# A nanobody against a DUF306 domain protein

The target is a DUF306 domain-containing protein from Halobacteriovoraceae, and the sequence used may be a single domain of it. Its site is made of loops and neighbouring strands, where aromatic and aliphatic side chains lie among acidic ones.

Target sequence: MKFLILGLTLLASLNASAQYKAADLKGTYTVQGVGFPYVATFKLFNLSGLPVVSFTEELEGKLNCKGMYSVSYGTQVDITMYCGDISFNEAYQKFMSDVEPDFTQVVDLKGVTPEQLNSRFVAPVKSSLYDNVELSFEFVKSK

Starting nanobody: DVQLQASGGGSVQAGGSLRLSCVASQNISYFHSIGWYRQVPGSQRERVALIVFDKKYYAGSVEGRFTISRDNAKNSIYLQMNNLKPEDSAVYYCRARLVRKYWGQGTQVTVSS

In silico complex, binder last:
């Protein structure tokens, strides 16, 4: 009986989707395309109570952006970006003033465990940079 | 800025073929997306075909009839249009996007029954 109860508990735990808050996502991630050559860096952190993100793309003409992120439904990461030589304060003011972002992204963390989140995982991403077609990216958390 | 020059439009009978070309003023191989759009008067511009890296996407109405391709050495994108129908008549625009969108001037395709 004890093993059957433990087995059911483990199965329930393995089937439950992890739920995340903005604070759980803090860190630096190297992002690579799955099946295509692409490299970028996202840095997610808290700045004076705000969940902020910076983005650096390793393409010719190197893209640099700052923005805001949030988590919806415990697994959907919504990212809003303003690009150019701007500060986080400038990006925040644009965000609060409903200035059209340079791009937006949605990262789906459904099925990503906390252990994977803190090391390496693959997730589908829809980005307005790619007309919201879904692509898979590998995220590798630094440190 | 990137300038795009579209060409290859014209008049053709239904069932015919056309090949559109778009030449960029500079290297666009690293752009996030490159594609073809079309517009009829009074309607919004609609996506016809898109390249994101090596992945190709097509509107359902043209899938199997149209093929998008590119030649990075010539800074060019192409749209091969086969088995053309009157409803394919439109101005066709090429587009390249890094963050900012860059549009060609358009090329008219007219398909007669």
């Amino acid at each position: 009986m004890k093993f059957l109860i433990l087995g059911l508990t483990l199965l329930a735990s393995l089937n439950a989707s992890a739920q995340y808050k903005a604070a759980d996502l803090k860190g630096t991630y190297t992002v690579q395309g799955v099946g295509f050559p692409y490299v970028a860096t996202f840095k997610l952190f808290n700045l004076s109570g705000l969940p902020v993100v910076s983005f650096t793309e390793e393409l010719e003409g190197k893209l640099n952006c700052k923005g805001m992120y949030s988590v919806s439904y415990g697994t959907q990461v919504d990212i809003t970006m303003y690009c150019g030589d701007i500060s986080f304060n400038e990006a925040y003011q644009k965000f609060m003033s409903d200035v059209e972002p340079d791009f937006t992204q949605v990262v789906d963390l459904k099925g990503v465990t906390p252990e994977q989140l803190n090391s390496r995982f693959v997730a589908p991403v829809k980005s307005s940079l790619y007309d919201n077609v879904e692509l898979s990216f590998e995220f590798v958390k630094s440190k | 800025d990137v300038q795009l020059q579209a060409s290859g439009g014209g008049s053709v009978q239904a069932g015919g073929s056309l090949r559109l070309s778009c030449v960029a003023s500079q290297n666009i191989s690293y752009f996030h997306s490159i594609g073809w759009y079309r517009q009829v008067p009074g309607s919004q511009r609609e996506r016809v075909a898109l390249i994101v890296f090596d992945k190709k996407y097509y509107a359902g109405s043209v899938e199997g009839r149209f093929t998008i391709s590119r030649d990075n050495a010539k800074n060019s994108i192409y749209l091969q249009m086969n088995n053309l129908k009157p409803e394919d008549s439109a101005v066709y625009y090429c587009r390249a996007r890094l963050v900012r969108k860059y549009w060609g001037q358009g090329t008219q395709v007219t398909v007669s029954s």

Residues are numbered sequentially along each chain, not by an antibody scheme. All structures and binding effects here come from computation, and none has been measured. Each mutant is made from the current lead, initially the starting nanobody, and compared with it.

## The CDR2 flank

Mutating tyrosine 57 to methionine, in CDR2, makes predicted affinity fall. The binder's Tyr57 rests against target Val133, whereas the mutant cannot be placed reliably on the target. A flexible chain may be a poor substitute for a flat ring here.

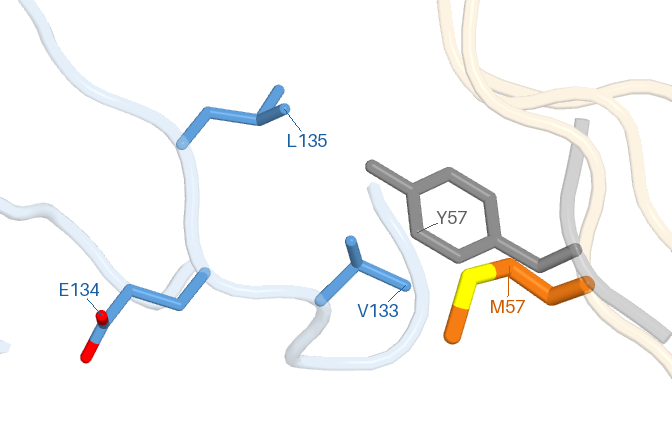
Tyrosine 57 to methionine near target Val133, Glu134 and Leu135, with the old side chain gray, the new one orange and target residues blue. In every panel, a dashed line is a polar contact in that particular model; the text follows the consensus of the predictions, so the two can differ.

With tyrosine 57 to phenylalanine, predicted affinity rises. The ring keeps target Val133 and also reaches Leu135, while binder Leu50 shifts from target Asp131 to Val133. This greasy patch seems to suit a ring without a hydroxyl. The mutant becomes the current lead.

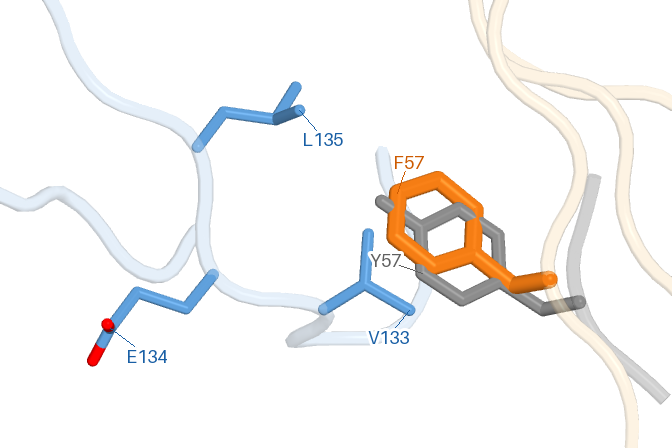
Tyrosine 57 to phenylalanine beside target Val133, Glu134 and Leu135.

## CDR3 and its neighbours

One mutant combines tyrosine 30 to phenylalanine in CDR1, leucine 50 to histidine in CDR2, and arginine 97 to glutamate and leucine 98 to lysine in CDR3. Predicted affinity falls sharply, and no dependable binding mode emerges. In the current lead, Tyr30 meets target Glu60 and Gly61, Leu50 meets Val133, and Leu98 grazes Gly61 and Leu129. Binder Arg97 hydrogen-bonds to the backbone of target Asp102 and Ser128. Glutamate cannot donate those bonds and adds negative charge to an acidic site, making it a plausible but unisolated cause.

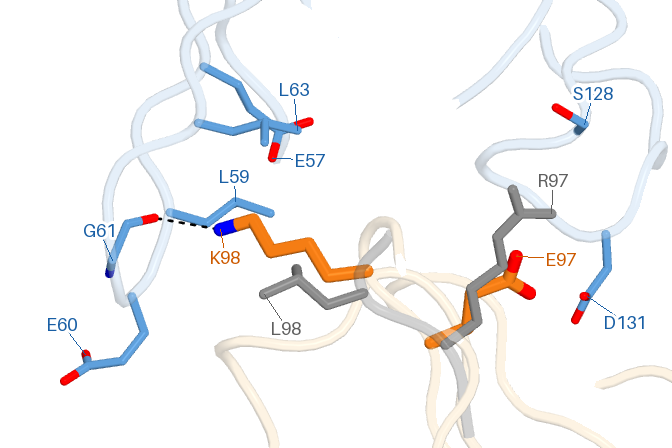
Leucine 98 to lysine and arginine 97 to glutamate, with target residues including Glu57, Gly61, Ser128 and Asp131.

Predicted affinity decreases with leucine 98 to isoleucine alone. Both side chains only brush target Gly61 and Leu129, so the contacts do not explain the result.

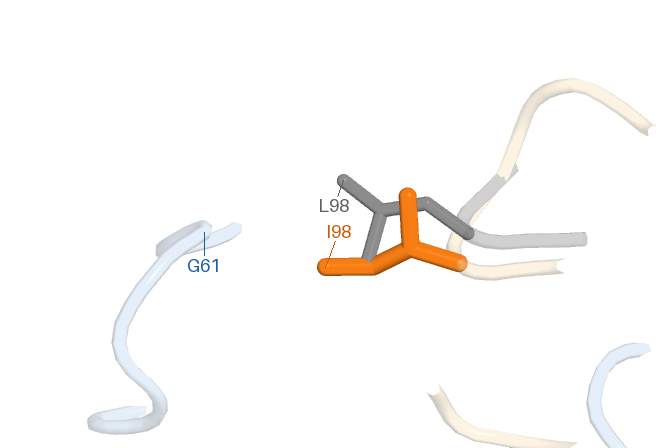
Leucine 98 to isoleucine near target Gly61.

Pairing phenylalanine 53 to isoleucine in CDR2 with valine 99 to threonine in CDR3 brings a large fall in predicted affinity. The mutant's position on the target is uncertain. In the current lead, Phe53 nestles among target Phe36, Tyr38 and Tyr130, and Val99 touches Leu63 and Asp102. Removing a ring from an aromatic cluster and putting a hydroxyl beside a leucine could each be costly.

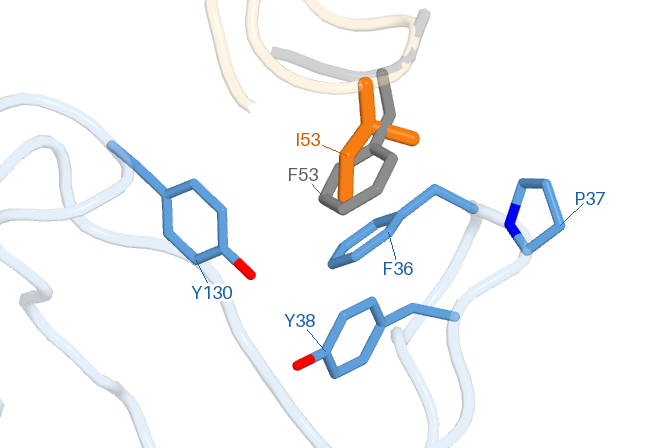
Phenylalanine 53 to isoleucine, laid onto the earlier design's pose, with target Phe36, Pro37, Tyr38 and Tyr130.

## The aromatic cluster and the Leu63 patch

Asparagine 27 to arginine and histidine 32 to asparagine in CDR1 come together with valine 52 to phenylalanine and aspartate 54 to glutamine in CDR2. Predicted affinity decreases. Arg27 gains a salt bridge to target Glu60, Gln54 reaches Pro37, and Phe52 adds Phe36 and Tyr38 to valine's contacts with Tyr130 and Leu135. However, Asn32 keeps only histidine's hydrogen bond to target Glu57, giving up its packing against Glu57, Leu129 and Tyr130. Binder Arg47 also loses a bond to the backbone of target Asp131. The losses may outweigh the gains, though no single mutation can be blamed.

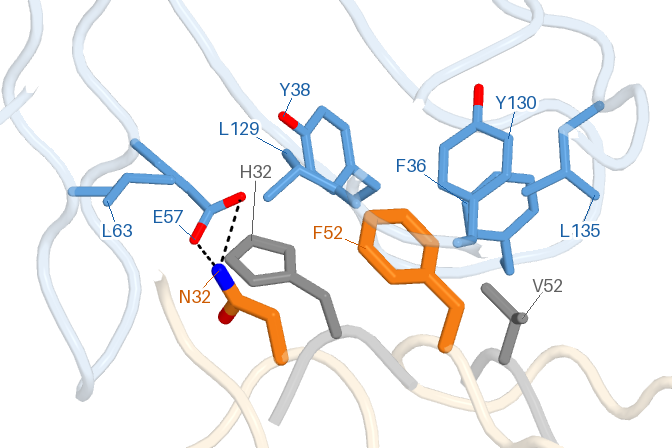
Valine 52 to phenylalanine and histidine 32 to asparagine, with target residues including Phe36, Tyr38, Glu57 and Tyr130.

Predicted affinity falls steeply for valine 52 to methionine. Val52 sits against target Tyr130 and Leu135, but the mutant finds no convincing orientation. The longer chain may crowd this spot, although size alone cannot be the explanation, since the Phe52 mutant still docks.

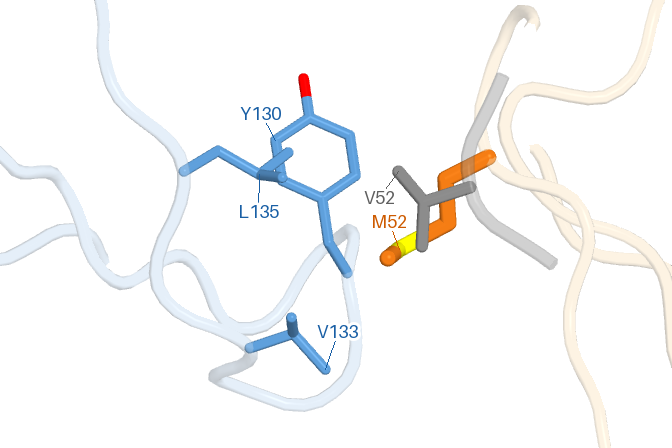
Valine 52 to methionine near target Tyr130, Val133 and Leu135.

Valine 99 to tyrosine leaves predicted affinity essentially unchanged. The ring retains target Leu63 and Asp102 and adds Cys83. There seems to be room here, but filling it with tyrosine brings no clear benefit, and the current lead keeps valine.

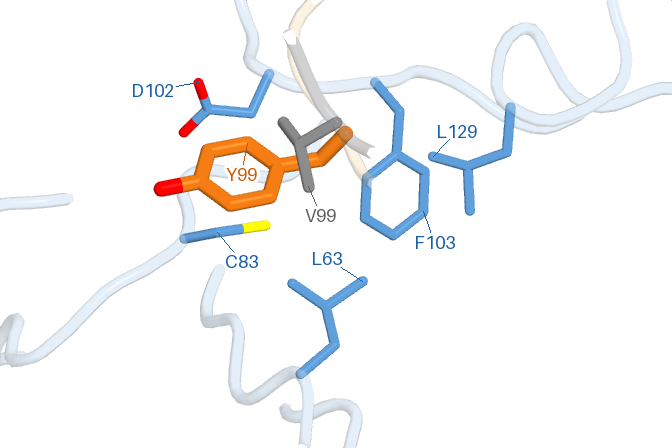
Valine 99 to tyrosine with target Leu63, Cys83, Asp102, Phe103 and Leu129.

For valine 52 to alanine, predicted affinity increases greatly. Ala52 still touches target Tyr130 but gives up Leu135, which the binder's Phe53 now reaches. The smaller side chain probably lets its aromatic neighbour settle more fully against the target. This mutant is now the current lead.

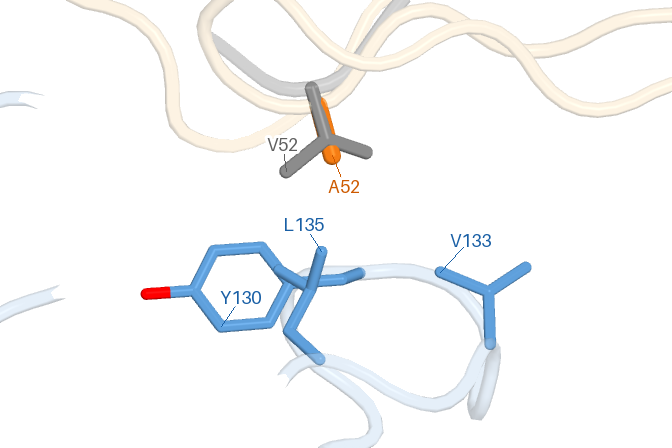
Valine 52 to alanine beside target Tyr130, Val133 and Leu135.

## Across the CDR loops

Histidine 32 to tyrosine and isoleucine 34 to valine in CDR1 join leucine 98 to glycine and valine 99 to leucine in CDR3, and predicted affinity rises. Tyr32 preserves the hydrogen bond to target Glu57 and the contact with Leu129, while losing Leu59 and Tyr130. Leu99 keeps target Leu63 and trades Asp102 for Cys83, a reasonable match for a nonpolar chain. Position 34 makes no lasting target contact either way, and position 98 still only skims Leu129. The credit cannot be divided, and all four mutations enter the current lead.

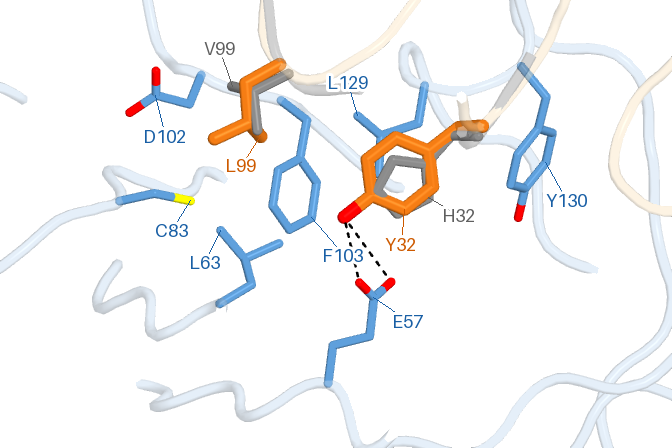
Histidine 32 to tyrosine and valine 99 to leucine, with target residues including Glu57, Leu63, Cys83 and Leu129.

With serine 33 to glycine in CDR1, leucine 50 to tyrosine, alanine 52 to lysine and arginine 97 to proline, predicted affinity decreases drastically. The complex cannot be modelled with any assurance. Glycine lacks the hydroxyl of Ser33, which in the current lead hydrogen-bonds to the backbone of target Leu129, and proline cannot reproduce Arg97's bonds. Tyr50 adds bulk by target Val133, and Lys52 brings length and charge beside Tyr130. Any of these could contribute.

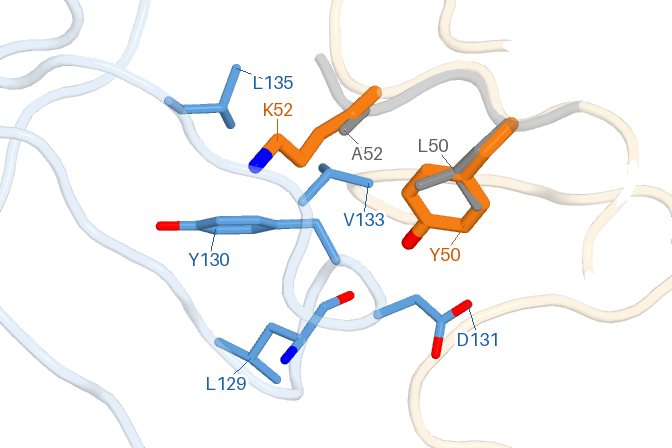
Alanine 52 to lysine and leucine 50 to tyrosine, laid onto the earlier design's pose, with target residues including Tyr130, Asp131 and Val133.

Predicted affinity falls a long way when tyrosine 32 to arginine accompanies phenylalanine 53 to tyrosine. Arg32 replaces the hydrogen bond to target Glu57 with a salt bridge and also bonds to the Gly61 backbone. Tyr53 stays in the aromatic cluster and hydrogen-bonds to target Tyr130, but loses Leu135. Burying a charge and a hydroxyl may cost more than the new bonds return, though the contacts do not readily account for so large an effect.

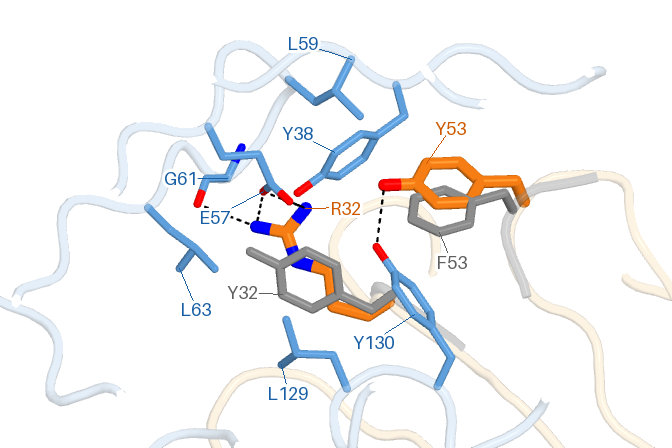
Tyrosine 32 to arginine and phenylalanine 53 to tyrosine, with target residues including Tyr38, Glu57, Gly61 and Tyr130.

## The rim of the interface

Aspartate 54 to threonine, together with arginine 100 to lysine in CDR3, makes predicted affinity increase. Thr54 lightly touches target Gly35 as well as Phe36 and Pro37, which aspartate also grazes. Neither residue at binder position 100 holds a stable target contact. Removing a negative charge near a nonpolar loop might help, but the contacts say little. Both mutations pass into the current lead.

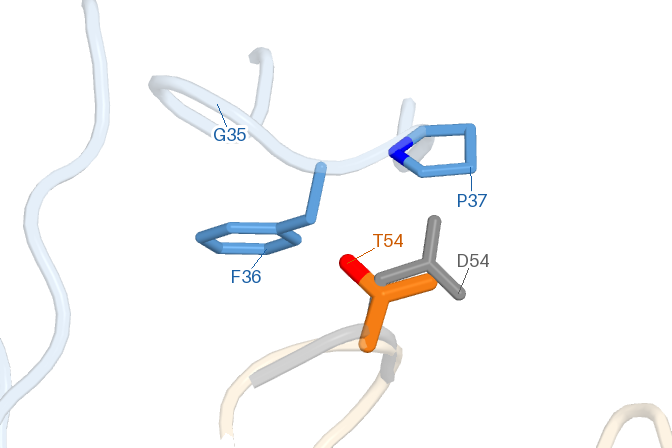
Aspartate 54 to threonine near target Gly35, Phe36 and Pro37.

When tyrosine 30 to phenylalanine is made on its own, predicted affinity falls. The ring leaves target Glu60 for Pro37. Binder Phe31 gains target Tyr38 and Leu63, but binder Tyr32 loses its hold on Glu57 and Leu129, hydrogen bond included. CDR1 appears to rearrange at the expense of a useful anchor.

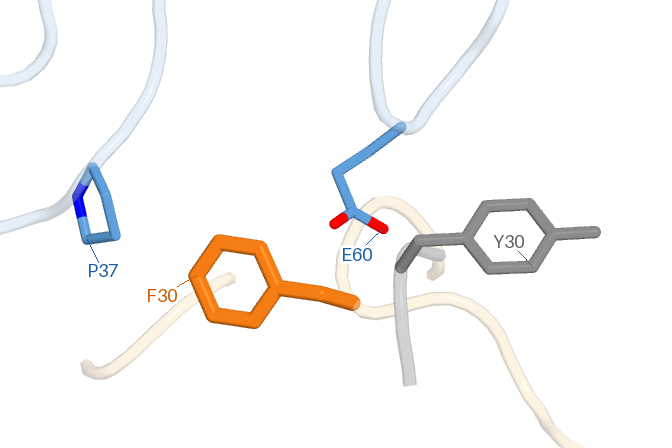
Tyrosine 30 to phenylalanine with target Pro37 and Glu60.

Phenylalanine 57 to isoleucine plus glycine 98 to lysine produces a large decrease in predicted affinity. Lys98 forms a salt bridge with target Glu57, but Ile57 keeps only Val133 and loses Leu135. The binder's framework residues Tyr37 and Arg47 also lose their packing against target Asp131. The missing ring is a suspect, consistent with the methionine result, although lysine may share responsibility.

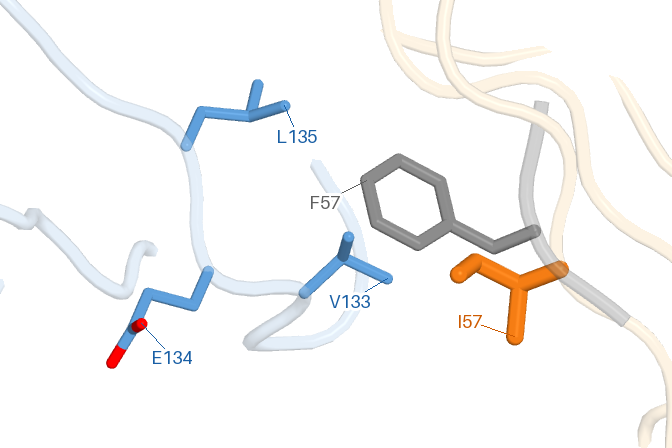
Phenylalanine 57 to isoleucine beside target Val133, Glu134 and Leu135.

Predicted affinity holds about level with tyrosine 30 to arginine. Despite its charge, Arg30 makes no persistent contact with Glu60 or any other target residue. Tyrosine's contact with Glu60 therefore looks dispensable, suggesting that the phenylalanine mutant suffers from its rearrangement instead. The current lead keeps Tyr30.

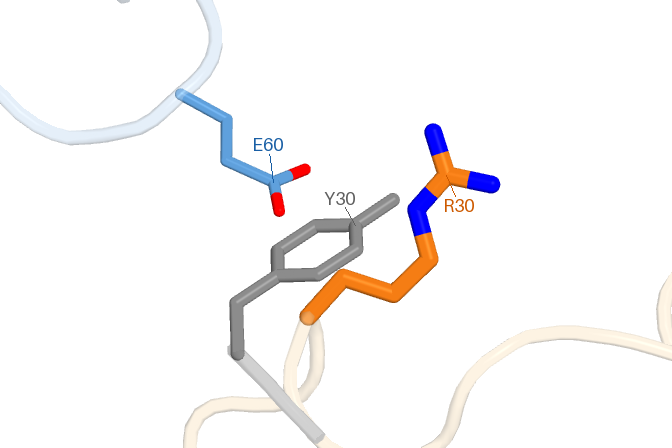
Tyrosine 30 to arginine near target Glu60.

## What the target wants

The best design overall is the lead established by the mutations at positions 54 and 100. It differs from the start by Tyr32, Val34, Ala52, Thr54, Phe57, Gly98, Leu99 and Lys100. Its predicted affinity is far higher, and its interface is modelled with confidence.

Final nanobody: DVQLQASGGGSVQAGGSLRLSCVASQNISYFYSVGWYRQVPGSQRERVALIAFTKKFYAGSVEGRFTISRDNAKNSIYLQMNNLKPEDSAVYYCRARGLKKYWGQGTQVTVSS

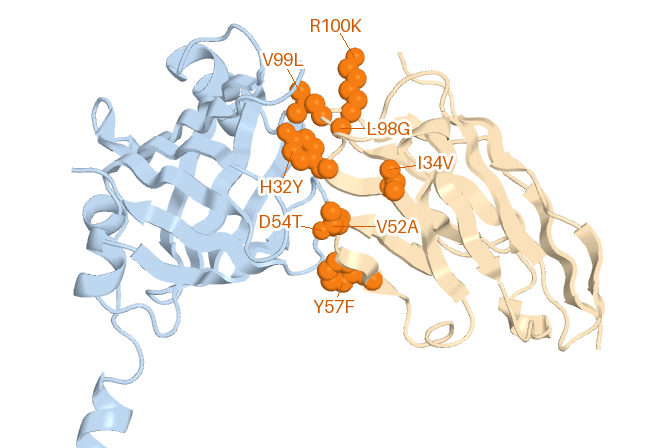
The final complex, with the target pale blue, the binder pale orange and side chains that differ from the start as orange spheres.

The predictions favor a nonpolar, aromatic CDR2. Binder Phe53 lies among target Phe36, Tyr38, Tyr130 and Leu135, with a small alanine beside it at 52, while Phe57 and Leu50 cover Val133. Single mutations support Ala52 and Phe57 most directly.

The favored designs also keep a polar network, whose members are not tested individually. Binder Arg47 and Arg95 form salt bridges with target Asp131, and binder Tyr37 hydrogen-bonds to it. Binder Ser33 and Arg97 bond to the target backbone, and Tyr32 supplies a ring and a hydrogen bond at target Glu57. Binder position 99 accepts sizeable, largely nonpolar side chains beside target Leu63 and Cys83.

The predictions argue against methionine at binder positions 52 and 57, phenylalanine at 30 and isoleucine at 98. Less directly, they discourage replacing Phe53 or Arg97. An extra salt bridge is no guarantee of improvement: every mutant that adds one to target Glu57 or Glu60, always alongside other mutations, has lower predicted affinity.